The surface that the binder covers on this target, a DUF6265 family protein from Phenylobacterium, is made of neighbouring strands and the loops beside them, and much of it is positively charged. Binding effects here, like the structures themselves, are inferred by computation, not observed in experiments.

Target sequence: MRFLLAGAAALSLAASTGWAAEPTDPLAWYDGTWCTPVGPRQICERWGPPMAGLKVGTSQAVKDGKTVEIELVTIDISGPRAQVQVSINGRPPIPFAETARTATSMTFENPNHDYPQRIRYWREGELLKAEISMLDGSRANGWSYTRVQ

Starting binder sequence: DDELIIDVGVITDPDDPDNGFNYIDYDFYDEDGNELDEDLLDDVDVQIWRDGDDVVVEVSAGDNEVEVTSPLEDVDDDGKRVRRSRLRARIRR

Structure prediction before any mutation:
Amino acid sequence: MRFLLAGAAALSLAASTGWAAEPTDPLAWYDGTWCTPVGPRQICERWGPPMAGLKVGTSQAVKDGKTVEIELVTIDISGPRAQVQVSINGRPPIPFAETARTATSMTFENPNHDYPQRIRYWREGELLKAEISMLDGSRANGWSYTRVQ
Amino acid sequence: DDELIIDVGVITDPDDPDNGFNYIDYDFYDEDGNELDEDLLDDVDVQIWRDGDDVVVEVSAGDNEVEVTSPLEDVDDDGKRVRRSRLRARIRR
């Protein structure tokens, strides 16, 4: 008799409901607070889980105790390829489209941007690595982040 | 007709010497040697990248653009080899 609740797959099986866990965030490996090494200039990025298929993150550069640059970044993961918008210091956003991804890496590109045209992020153990470049990999510059939260 | 001076310092990661820089710092000065606040220089853009054993710095200010290249040099840091460079760029704004 009490099994009706259980037999009502709903109650015991909840499997008949629409409350299934959120789809896996393919960029969950990127979540956290990530900072470059301590120095006269330090950059920290802050990322968290998506809402409605959109990740929103920030980057903040500090020099001598003063913020000298901020970025607002959105990553729309609702479609088959992620779409990124980067706004530096409140300027109009620059779009980048995902061109490659693995379980712990992502590549975004905009061939029409002056520089960078390619942005790569990937994990190496505890590190988050970043690189920007032209599409062909020329003019590359990169750095490493460690997790601080 | 003001001239800006940009001093740039870079150091590579000794454990990943070919992947950019572990540390980048740059400071701005006027032609009299007074340090300028970076956040007041809204028409200045600095791009830094690695070209083999060199570091390249490109500065734009208004309609002007300058590019400076300097070799990365090995430095012994307590038994670890790092590579570093300091560059100075001058540009009129």
């Amino acid at each position: 008799m009490r099994f009706l609740l259980a037999g009502a797959a709903a109650l015991s099986l909840a499997a008949s409901t629409g409350w299934a866990a959120e789809p896996t965030d393919p960029l969950a490996w990127y979540d956290g607070t990530w900072c470059t090494p301590v120095g006269p200039r330090q950059i920290c990025e802050r990322w968290g889980p998506p809402m409605a298929g959109l990740k929103v993150g920030t980057s903040q550069a500090v020099k001598d105790g003063k913020t000298v640059e901020i970025e607002l970044v959105t990553i729309d993961i609702s479609g088959p390829r992620a779409q990124v918008q980067v706004s530096i210091n409140g300027r109009p956003p620059i779009p980048f489209a995902e061109t490659a991804r693995t379980a712990t890496s992502m590549t975004f590109e905009n061939p029409n941007h002056d520089y960078p045209q390619r942005i790569r992020y990937w994990r190496e153990g505890e590190l988050l690595k970043a690189e920007i470049s032209m599409l062909d990999g020329s003019r590359a510059n990169g750095w490493s982040y460690t997790r601080v939260q | 007709d003001d001239e800006l001076i940009i001093d740039v310092g870079v150091i590579t990661d000794p454990d990943d010497p070919d992947n950019g820089f572990n540390y980048i710092d740059y400071d701005f000065y006027d032609e009299d040697g007074n340090e300028l606040d970076e956040d007041l220089l809204d028409d200045v853009d600095v791009q830094i990248w690695r070209d083999g054993d060199d570091v390249v710095v490109e500065v734009s200010a208004g309609d002007n653009e300058v590019e400076v290249t300097s070799p990365l040099e090995d430095v012994d840091d307590d038994g670890k080899r790092v590579r570093r460079s300091r560059l100075r760029a001058r540009i009129r704004r």

On the target, R41, K63, K66, K129 and R139 supply the positive charge, with R91 in a loop nearby. D64 and E131 are negative exceptions. P40, A140 and G142 offer small, fairly flat patches, N141 a polar one, and Y115 and W143 aromatic ones.

The binder is a small protein of 93 residues, rich in acids. In the starting model, its D16 pairs with target K129, D25 and D27 with K63, E38 with R41, D39 with K66, and E58 with R139. Between these salt bridges, binder F21 rests against N141, Y23 against G39 and P40, and W49 against R139. Each variant below is compared with the parent sequence, the best design so far, which at first is the starting binder.

D25F and binding to the target. Predicted direction: none. The parent sequence stays as it is. Binder residue 25 lies in strand 2, where the aspartate touches target P40 and forms a salt bridge with K63. Phenylalanine keeps the contact with P40 but, having no charge, gives up the salt bridge. A plausible inference is that the larger hydrophobic surface against proline roughly offsets the lost charge pairing.

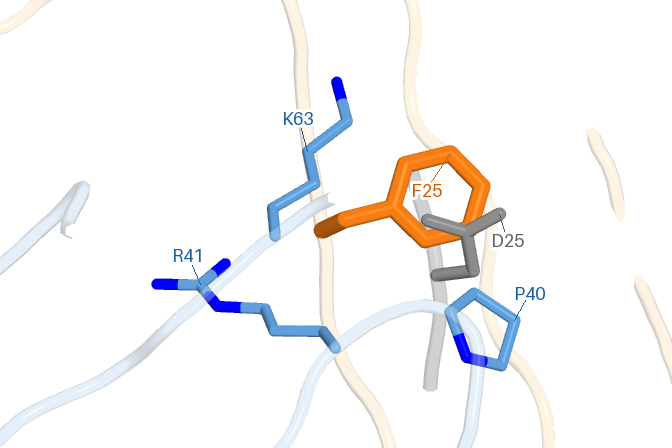
The D25F edit, with the old side chain in gray, the new one in orange, and target residues P40, R41 and K63 in blue. These views use one predicted model apiece and draw its polar contacts as dashes; the text goes by what most predictions agree on, which may be fewer bonds.

D25V plus W49F is predicted to weaken binding to the target, so the parent sequence is kept. The first edit again removes the strand 2 aspartate that touches P40 and pairs with K63. The second replaces a strand 3 tryptophan that lies against target R139. The model can't place either new side chain reliably, so no replacement contacts can be named. Both are smaller and uncharged, and valine lacks the broad ring that phenylalanine brought to P40, which may matter. The two effects can't be separated.

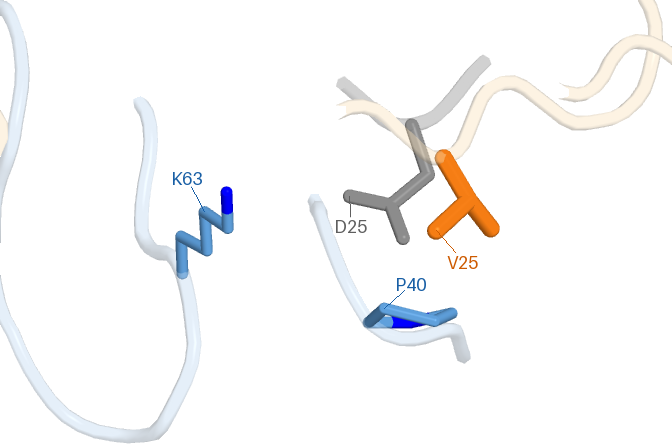
The D25V edit, laid onto the earlier design's pose, near target residues P40 and K63.

Consider N22M plus Y23L, which is expected to worsen binding. The parent sequence carries on unchanged. Both residues are in strand 2. N22 only grazes target P37, while Y23 lays its aromatic ring against G39 and P40. Neither methionine nor leucine has a dependable modelled position. Leucine is hydrophobic but has no ring, so a likely reason is the loss of flat aromatic contact with P40, though N22M may contribute too.

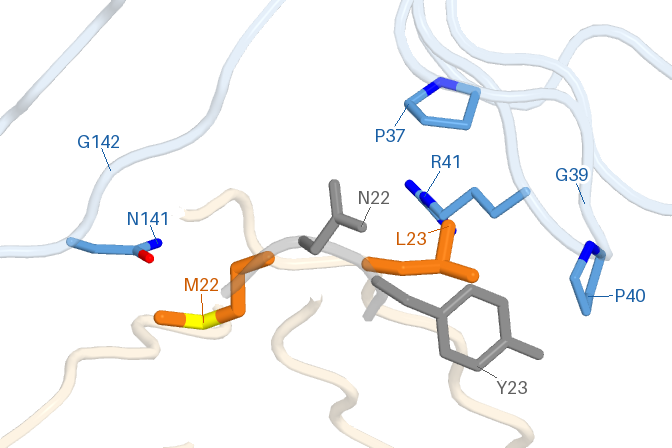
The N22M and Y23L edits, with target residues P37, G39, P40, R41, N141 and G142.

I24Q and binding to the target. Predicted direction: upward. This variant becomes the parent sequence. Residue 24, also in strand 2, is an isoleucine with only slight contact to target R41 and N141. Glutamine forms a hydrogen bond to N141. Elsewhere, binder D25 gains a salt bridge with R41 but no longer touches P40, and Q47 loses its hydrogen bond to R139. The likely reason is polarity: an amide side chain can hydrogen-bond with an asparagine, and a hydrocarbon one can't.

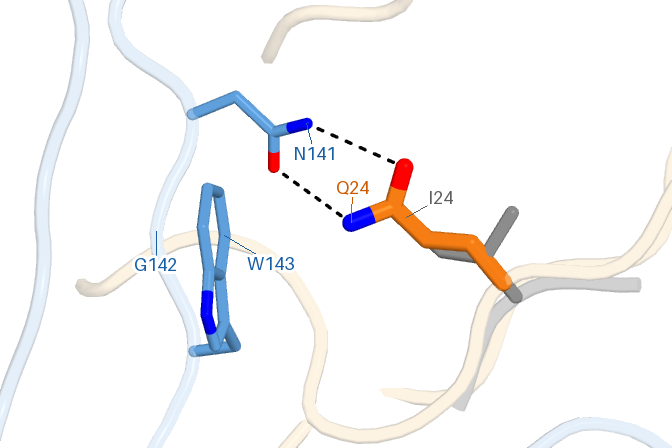
The I24Q edit, with target residues N141, G142 and W143.

T12V plus K80E is predicted to strengthen binding to the target, and by a large margin. Both edits are carried forward in the new parent sequence. T12 is in strand 1 and K80 in strand 7, and neither residue has a lasting contact with the target before or after the change. The differences that do appear look unhelpful: binder D18 now sits near target E124, and D27 near D64, each a pair of like charges. The contacts therefore don't explain the gain, and nothing shows which edit matters.

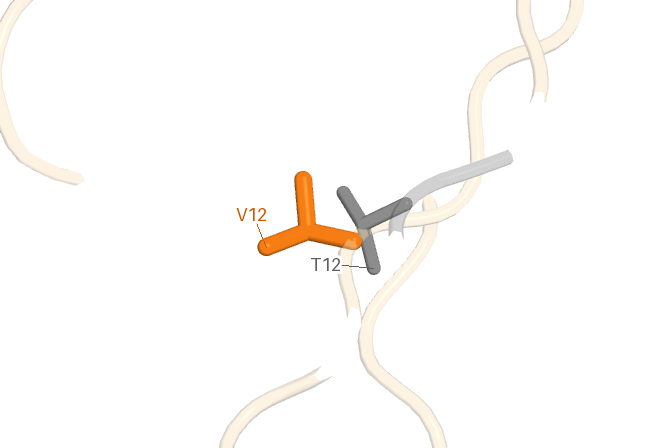
The T12V edit, with no target residue close enough to be drawn.

Consider D25H plus D37Y, which is predicted to worsen binding greatly. The parent sequence remains in place. In it, D25 touches R41 and K63 and forms salt bridges with both, while D37, in a loop, pairs with K66. Histidine rests against P40 and R41 without either salt bridge, and tyrosine lies against K66 without a charge to offer. Some contacts improve, including a new salt bridge from binder D13 to K129 and a hydrogen bond from N19 to E131. The likely cost is two acids removed from a positively charged area, but the share of each is unknown.

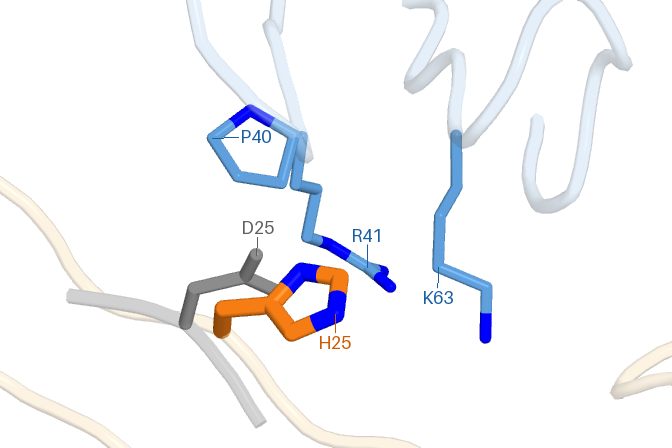
The D25H edit, with target residues P40, R41 and K63.

G20D and binding to the target. Predicted direction: steeply downward. The parent sequence is retained. G20 sits in a binder loop and makes only light contact with target G142. The aspartate that replaces it has no reliable modelled position. As this edit stands alone, the predicted loss belongs to it. A reasonable inference is that the loop lies too close to the target to accommodate a side chain where glycine has none.

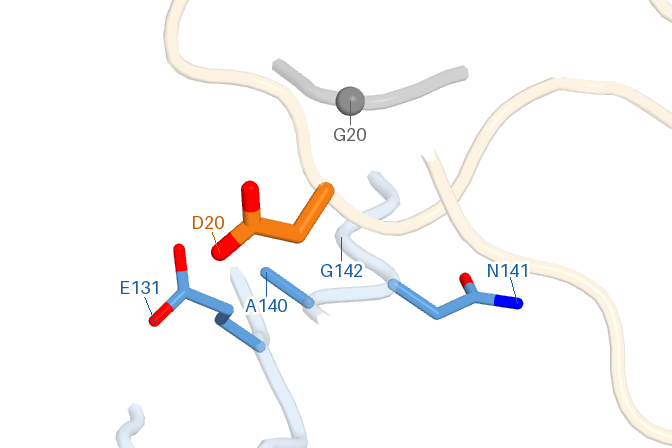
The G20D edit, laid onto the earlier design's pose, near target residues E131, A140, N141 and G142.

N19Q plus F21S is predicted to weaken binding to the target severely, leaving the parent sequence as before. Both residues are in the loop that leads into strand 2. N19 has no lasting contact, whereas Q19 gains a backbone-to-backbone hydrogen bond with G142. F21 rests against N141 and bonds through its backbone to G142. Serine keeps that bond and adds another to W143, but loses the contact with N141. Binder Y26 also loses its backbone hydrogen bond to K63. Extra backbone bonds evidently don't compensate in this prediction, and the missing aromatic bulk of F21 is a likely reason.

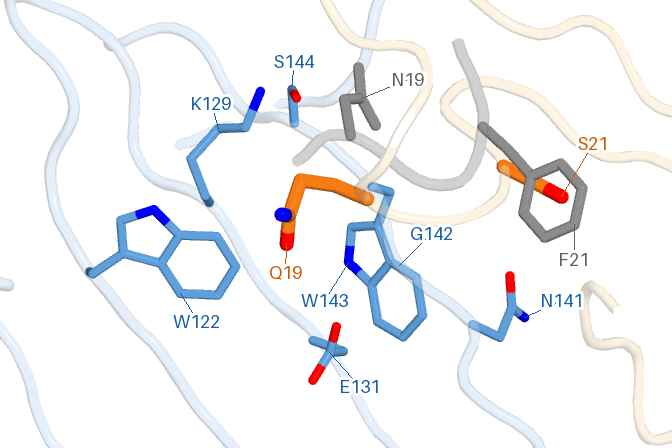
The N19Q and F21S edits, with target residues W122, K129, E131, N141, G142, W143 and S144.

Consider P17D plus N19P, which is predicted to worsen binding. The parent sequence doesn't change. These positions share the same loop, and neither has a lasting contact beforehand. D17 still has none, while P19 lies against target E131 and A140. Binder Q24 gains a hydrogen bond to the backbone of G142 and a contact with W143. Against that, D16 loses its salt bridge with K129, and F21 its backbone hydrogen bond with G142. Proline is rigid, so it may have reshaped the loop at the expense of these neighbours, although P17D also alters it.

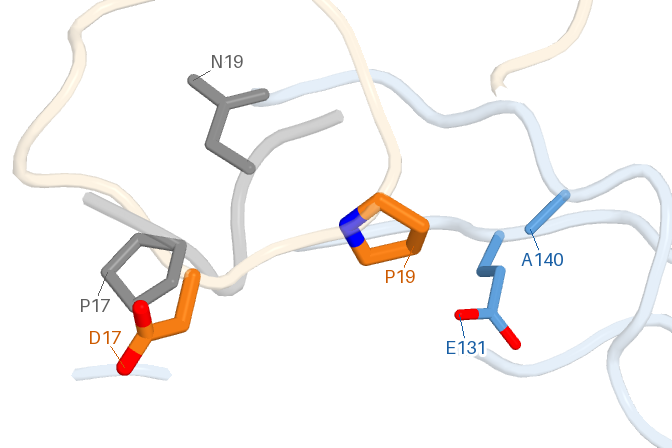
The P17D and N19P edits, with the old binder laid onto the new pose, near target residues E131 and A140.

D25Y plus D27T and binding to the target. Predicted direction: steeply downward. The parent sequence stands. D25 bridges R41 and K63; D27, two residues along strand 2, pairs with K63 but lies near the like-charged D64. Tyrosine rests against P40 and R41, and threonine only brushes K63. The whole modelled pose shifts as well. Threonine removes the awkward closeness to D64, yet the pair of edits also removes every salt bridge these two positions made, which is the likelier source of the loss.

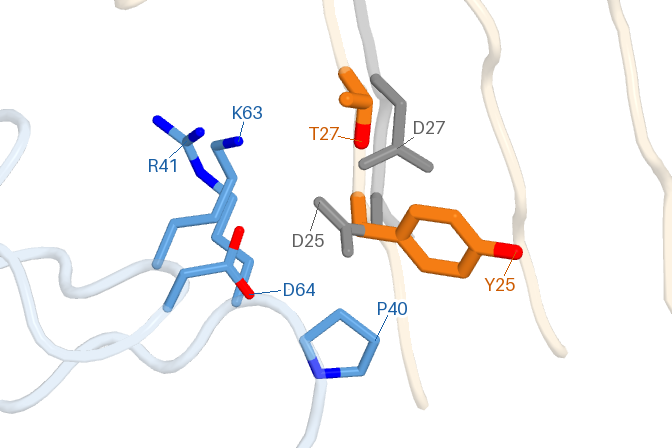
The D25Y and D27T edits, with target residues P40, R41, K63 and D64.

D37Q plus R50M is predicted to strengthen binding to the target. This variant becomes the parent sequence. In the loop, D37 has a salt bridge with K66, and Q37 replaces it with a hydrogen bond to the same lysine. In strand 3, R50 has a backbone-to-backbone hydrogen bond with A140, while M50 makes only faint contact there. Binder D13 takes over the salt bridge with K129 from D16, which now lies near like-charged E131, and N19 settles against A140. These gains and losses are mixed, so they don't clearly explain the improvement or say which edit drives it.

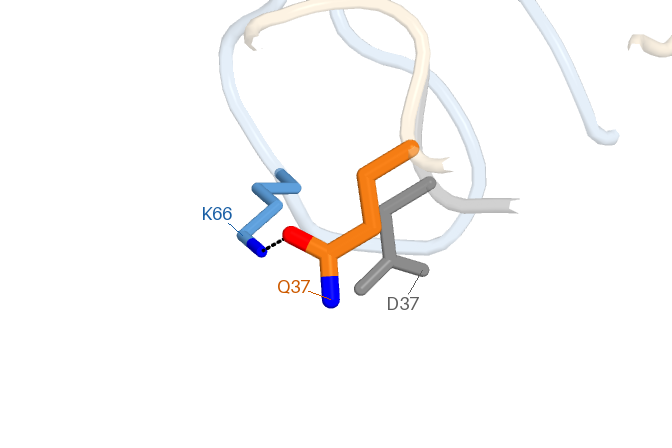
The D37Q edit, with target residue K66.

Consider N19P plus A61V, which is predicted to worsen binding greatly. The parent sequence is unaffected. N19 now rests against A140 and has a backbone-to-backbone hydrogen bond with G142. Proline still touches A140, and E131 too, but that hydrogen bond is gone. A61, in strand 4, has no lasting contact, and nor does V61. Elsewhere, D16 regains its salt bridge with K129 as D13 loses its own, and Q24 loses its hydrogen bond to N141. Proline's backbone has less capacity for hydrogen bonding than asparagine's, which may account for part of the loss.

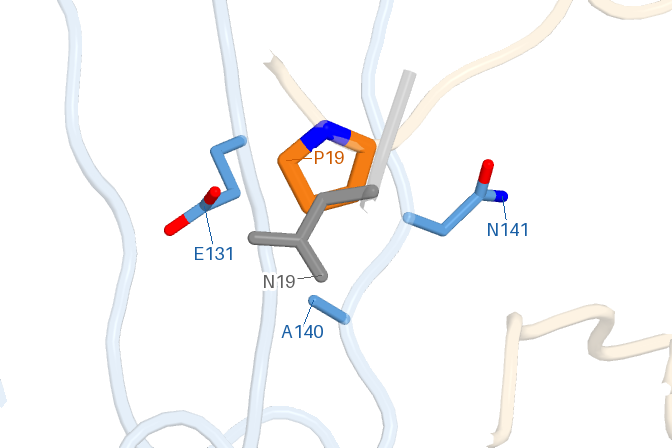
The N19P edit, with target residues E131, A140 and N141.

Q47I and binding to the target. Predicted direction: steeply downward. The parent sequence holds. Q47, in strand 3, rests against target Y115 and hydrogen-bonds to R139. Isoleucine keeps the contact with Y115 but can't form the hydrogen bond, since its side chain is purely hydrocarbon. Binder D39 also loses its contact with V68. The lost polar interaction with R139 is the likely reason, and no second edit clouds the comparison.

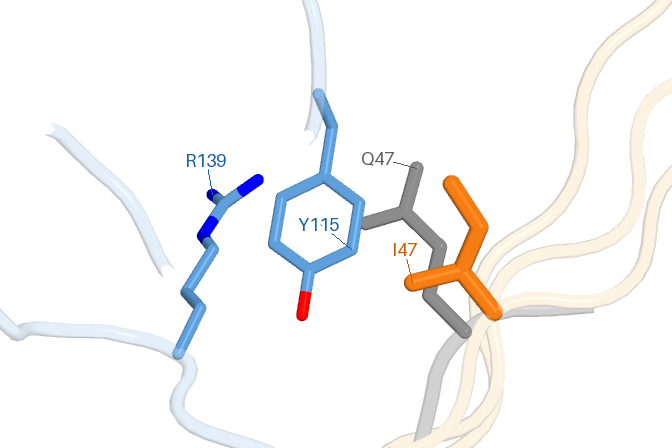
The Q47I edit, with target residues Y115 and R139.

D1G plus R84E is predicted to weaken binding to the target by a large margin, and the parent sequence persists. D1 is in a loop at the start of the chain and R84 in strand 7. Neither has a lasting contact with the target, before or after. The one listed difference is that binder Y26 loses its backbone hydrogen bond to K63. That seems too little to explain so large a drop, and the two edits aren't separated.

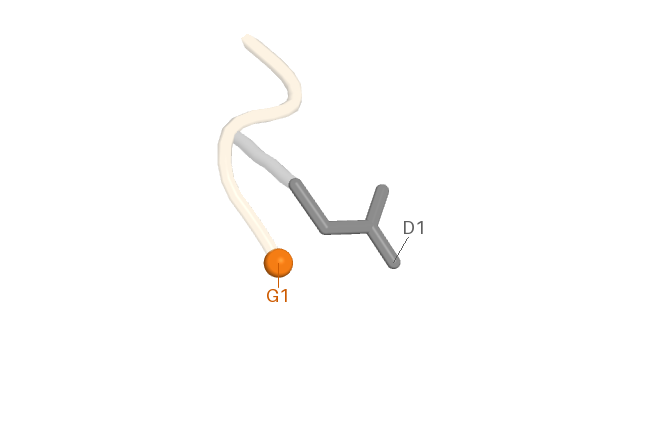
The D1G edit, with no target residue close enough to be drawn.

Consider G20D plus Y23Q, which is predicted to worsen binding greatly. The parent sequence is left alone. G20 has light contact with G142, and Y23, in strand 2, now has only light contact with P40. Neither replacement can be placed with confidence. G20D alone was predicted to be similarly harmful in an earlier parent sequence, so the same crowding of the loop may be at work. Whether Y23Q adds to the damage can't be told.

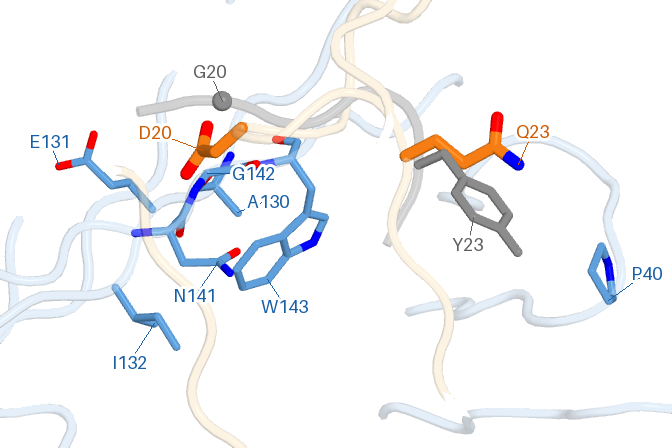
The G20D and Y23Q edits, laid onto the earlier design's pose, near target residues P40, A130, E131, I132, N141, G142 and W143.

D25I plus Y26F and binding to the target. Predicted direction: steeply downward. The parent sequence remains. D25 touches R41 and forms salt bridges with R41 and K63. Next to it, Y26 rests against R41, hydrogen-bonds to it through the side chain, and bonds to K63 through the backbone. Neither new residue has a trustworthy position. Isoleucine has no charge, and phenylalanine lacks tyrosine's hydroxyl, so together the edits remove polar partners for two positive residues.

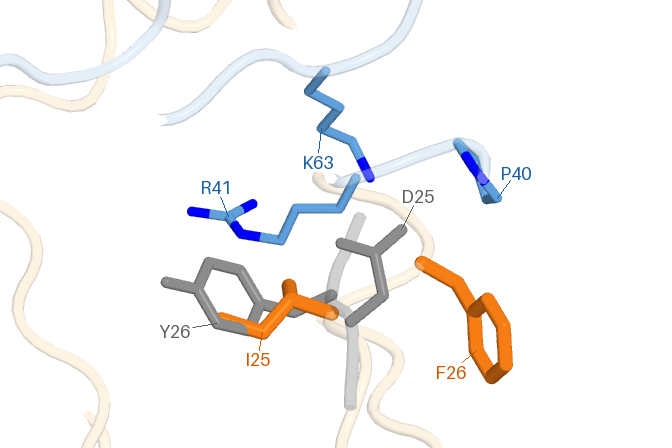
The D25I and Y26F edits, laid onto the earlier design's pose, near target residues P40, R41 and K63.

The overall best is therefore the parent sequence formed by D37Q plus R50M, which also carries I24Q, T12V and K80E. It is predicted to bind far better than the starting binder.

Final binder sequence: DDELIIDVGVIVDPDDPDNGFNYQDYDFYDEDGNELQEDLLDDVDVQIWMDGDDVVVEVSAGDNEVEVTSPLEDVDDDGERVRRSRLRARIRR

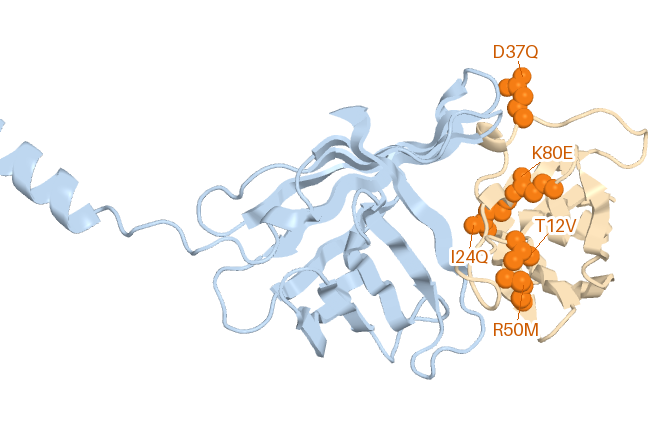
The whole final complex, with the target in pale blue, the binder in pale orange, and the side chains that differ from the start as orange spheres.

What the predictions favor, above all, is negative charge in strand 2 facing R41 and K63. An aspartate at binder position 25 serves both. Phenylalanine there is predicted to be neutral in the starting binder, but valine, histidine, tyrosine and isoleucine all appear in weaker variants, each alongside another edit. D27 is worth keeping for K63, despite its closeness to D64, and Y26 for R41, though neither was tested alone.

Position 24 suits a polar side chain that can reach N141, and glutamine is predicted to do this better than isoleucine. Position 47 also favors glutamine, which can serve both Y115 and R139. Its bond to R139 isn't decisive by itself, since it was absent in the improved I24Q variant. At position 37, glutamine can still engage K66, but its benefit is tied to R50M.

The loop before strand 2 calls for restraint. Glycine at position 20 is the clearest case, because aspartate is predicted to be harmful there both alone and in company. An aromatic residue at 21 and asparagine at 19 look advisable, with proline at 19 best avoided, though those edits always came in pairs. Position 23 probably prefers its tyrosine, with the same doubt.

Finally, T12V plus K80E and D1G plus R84E are predicted to have large, opposite effects without touching the target. Positions away from the interface deserve testing too, one edit at a time.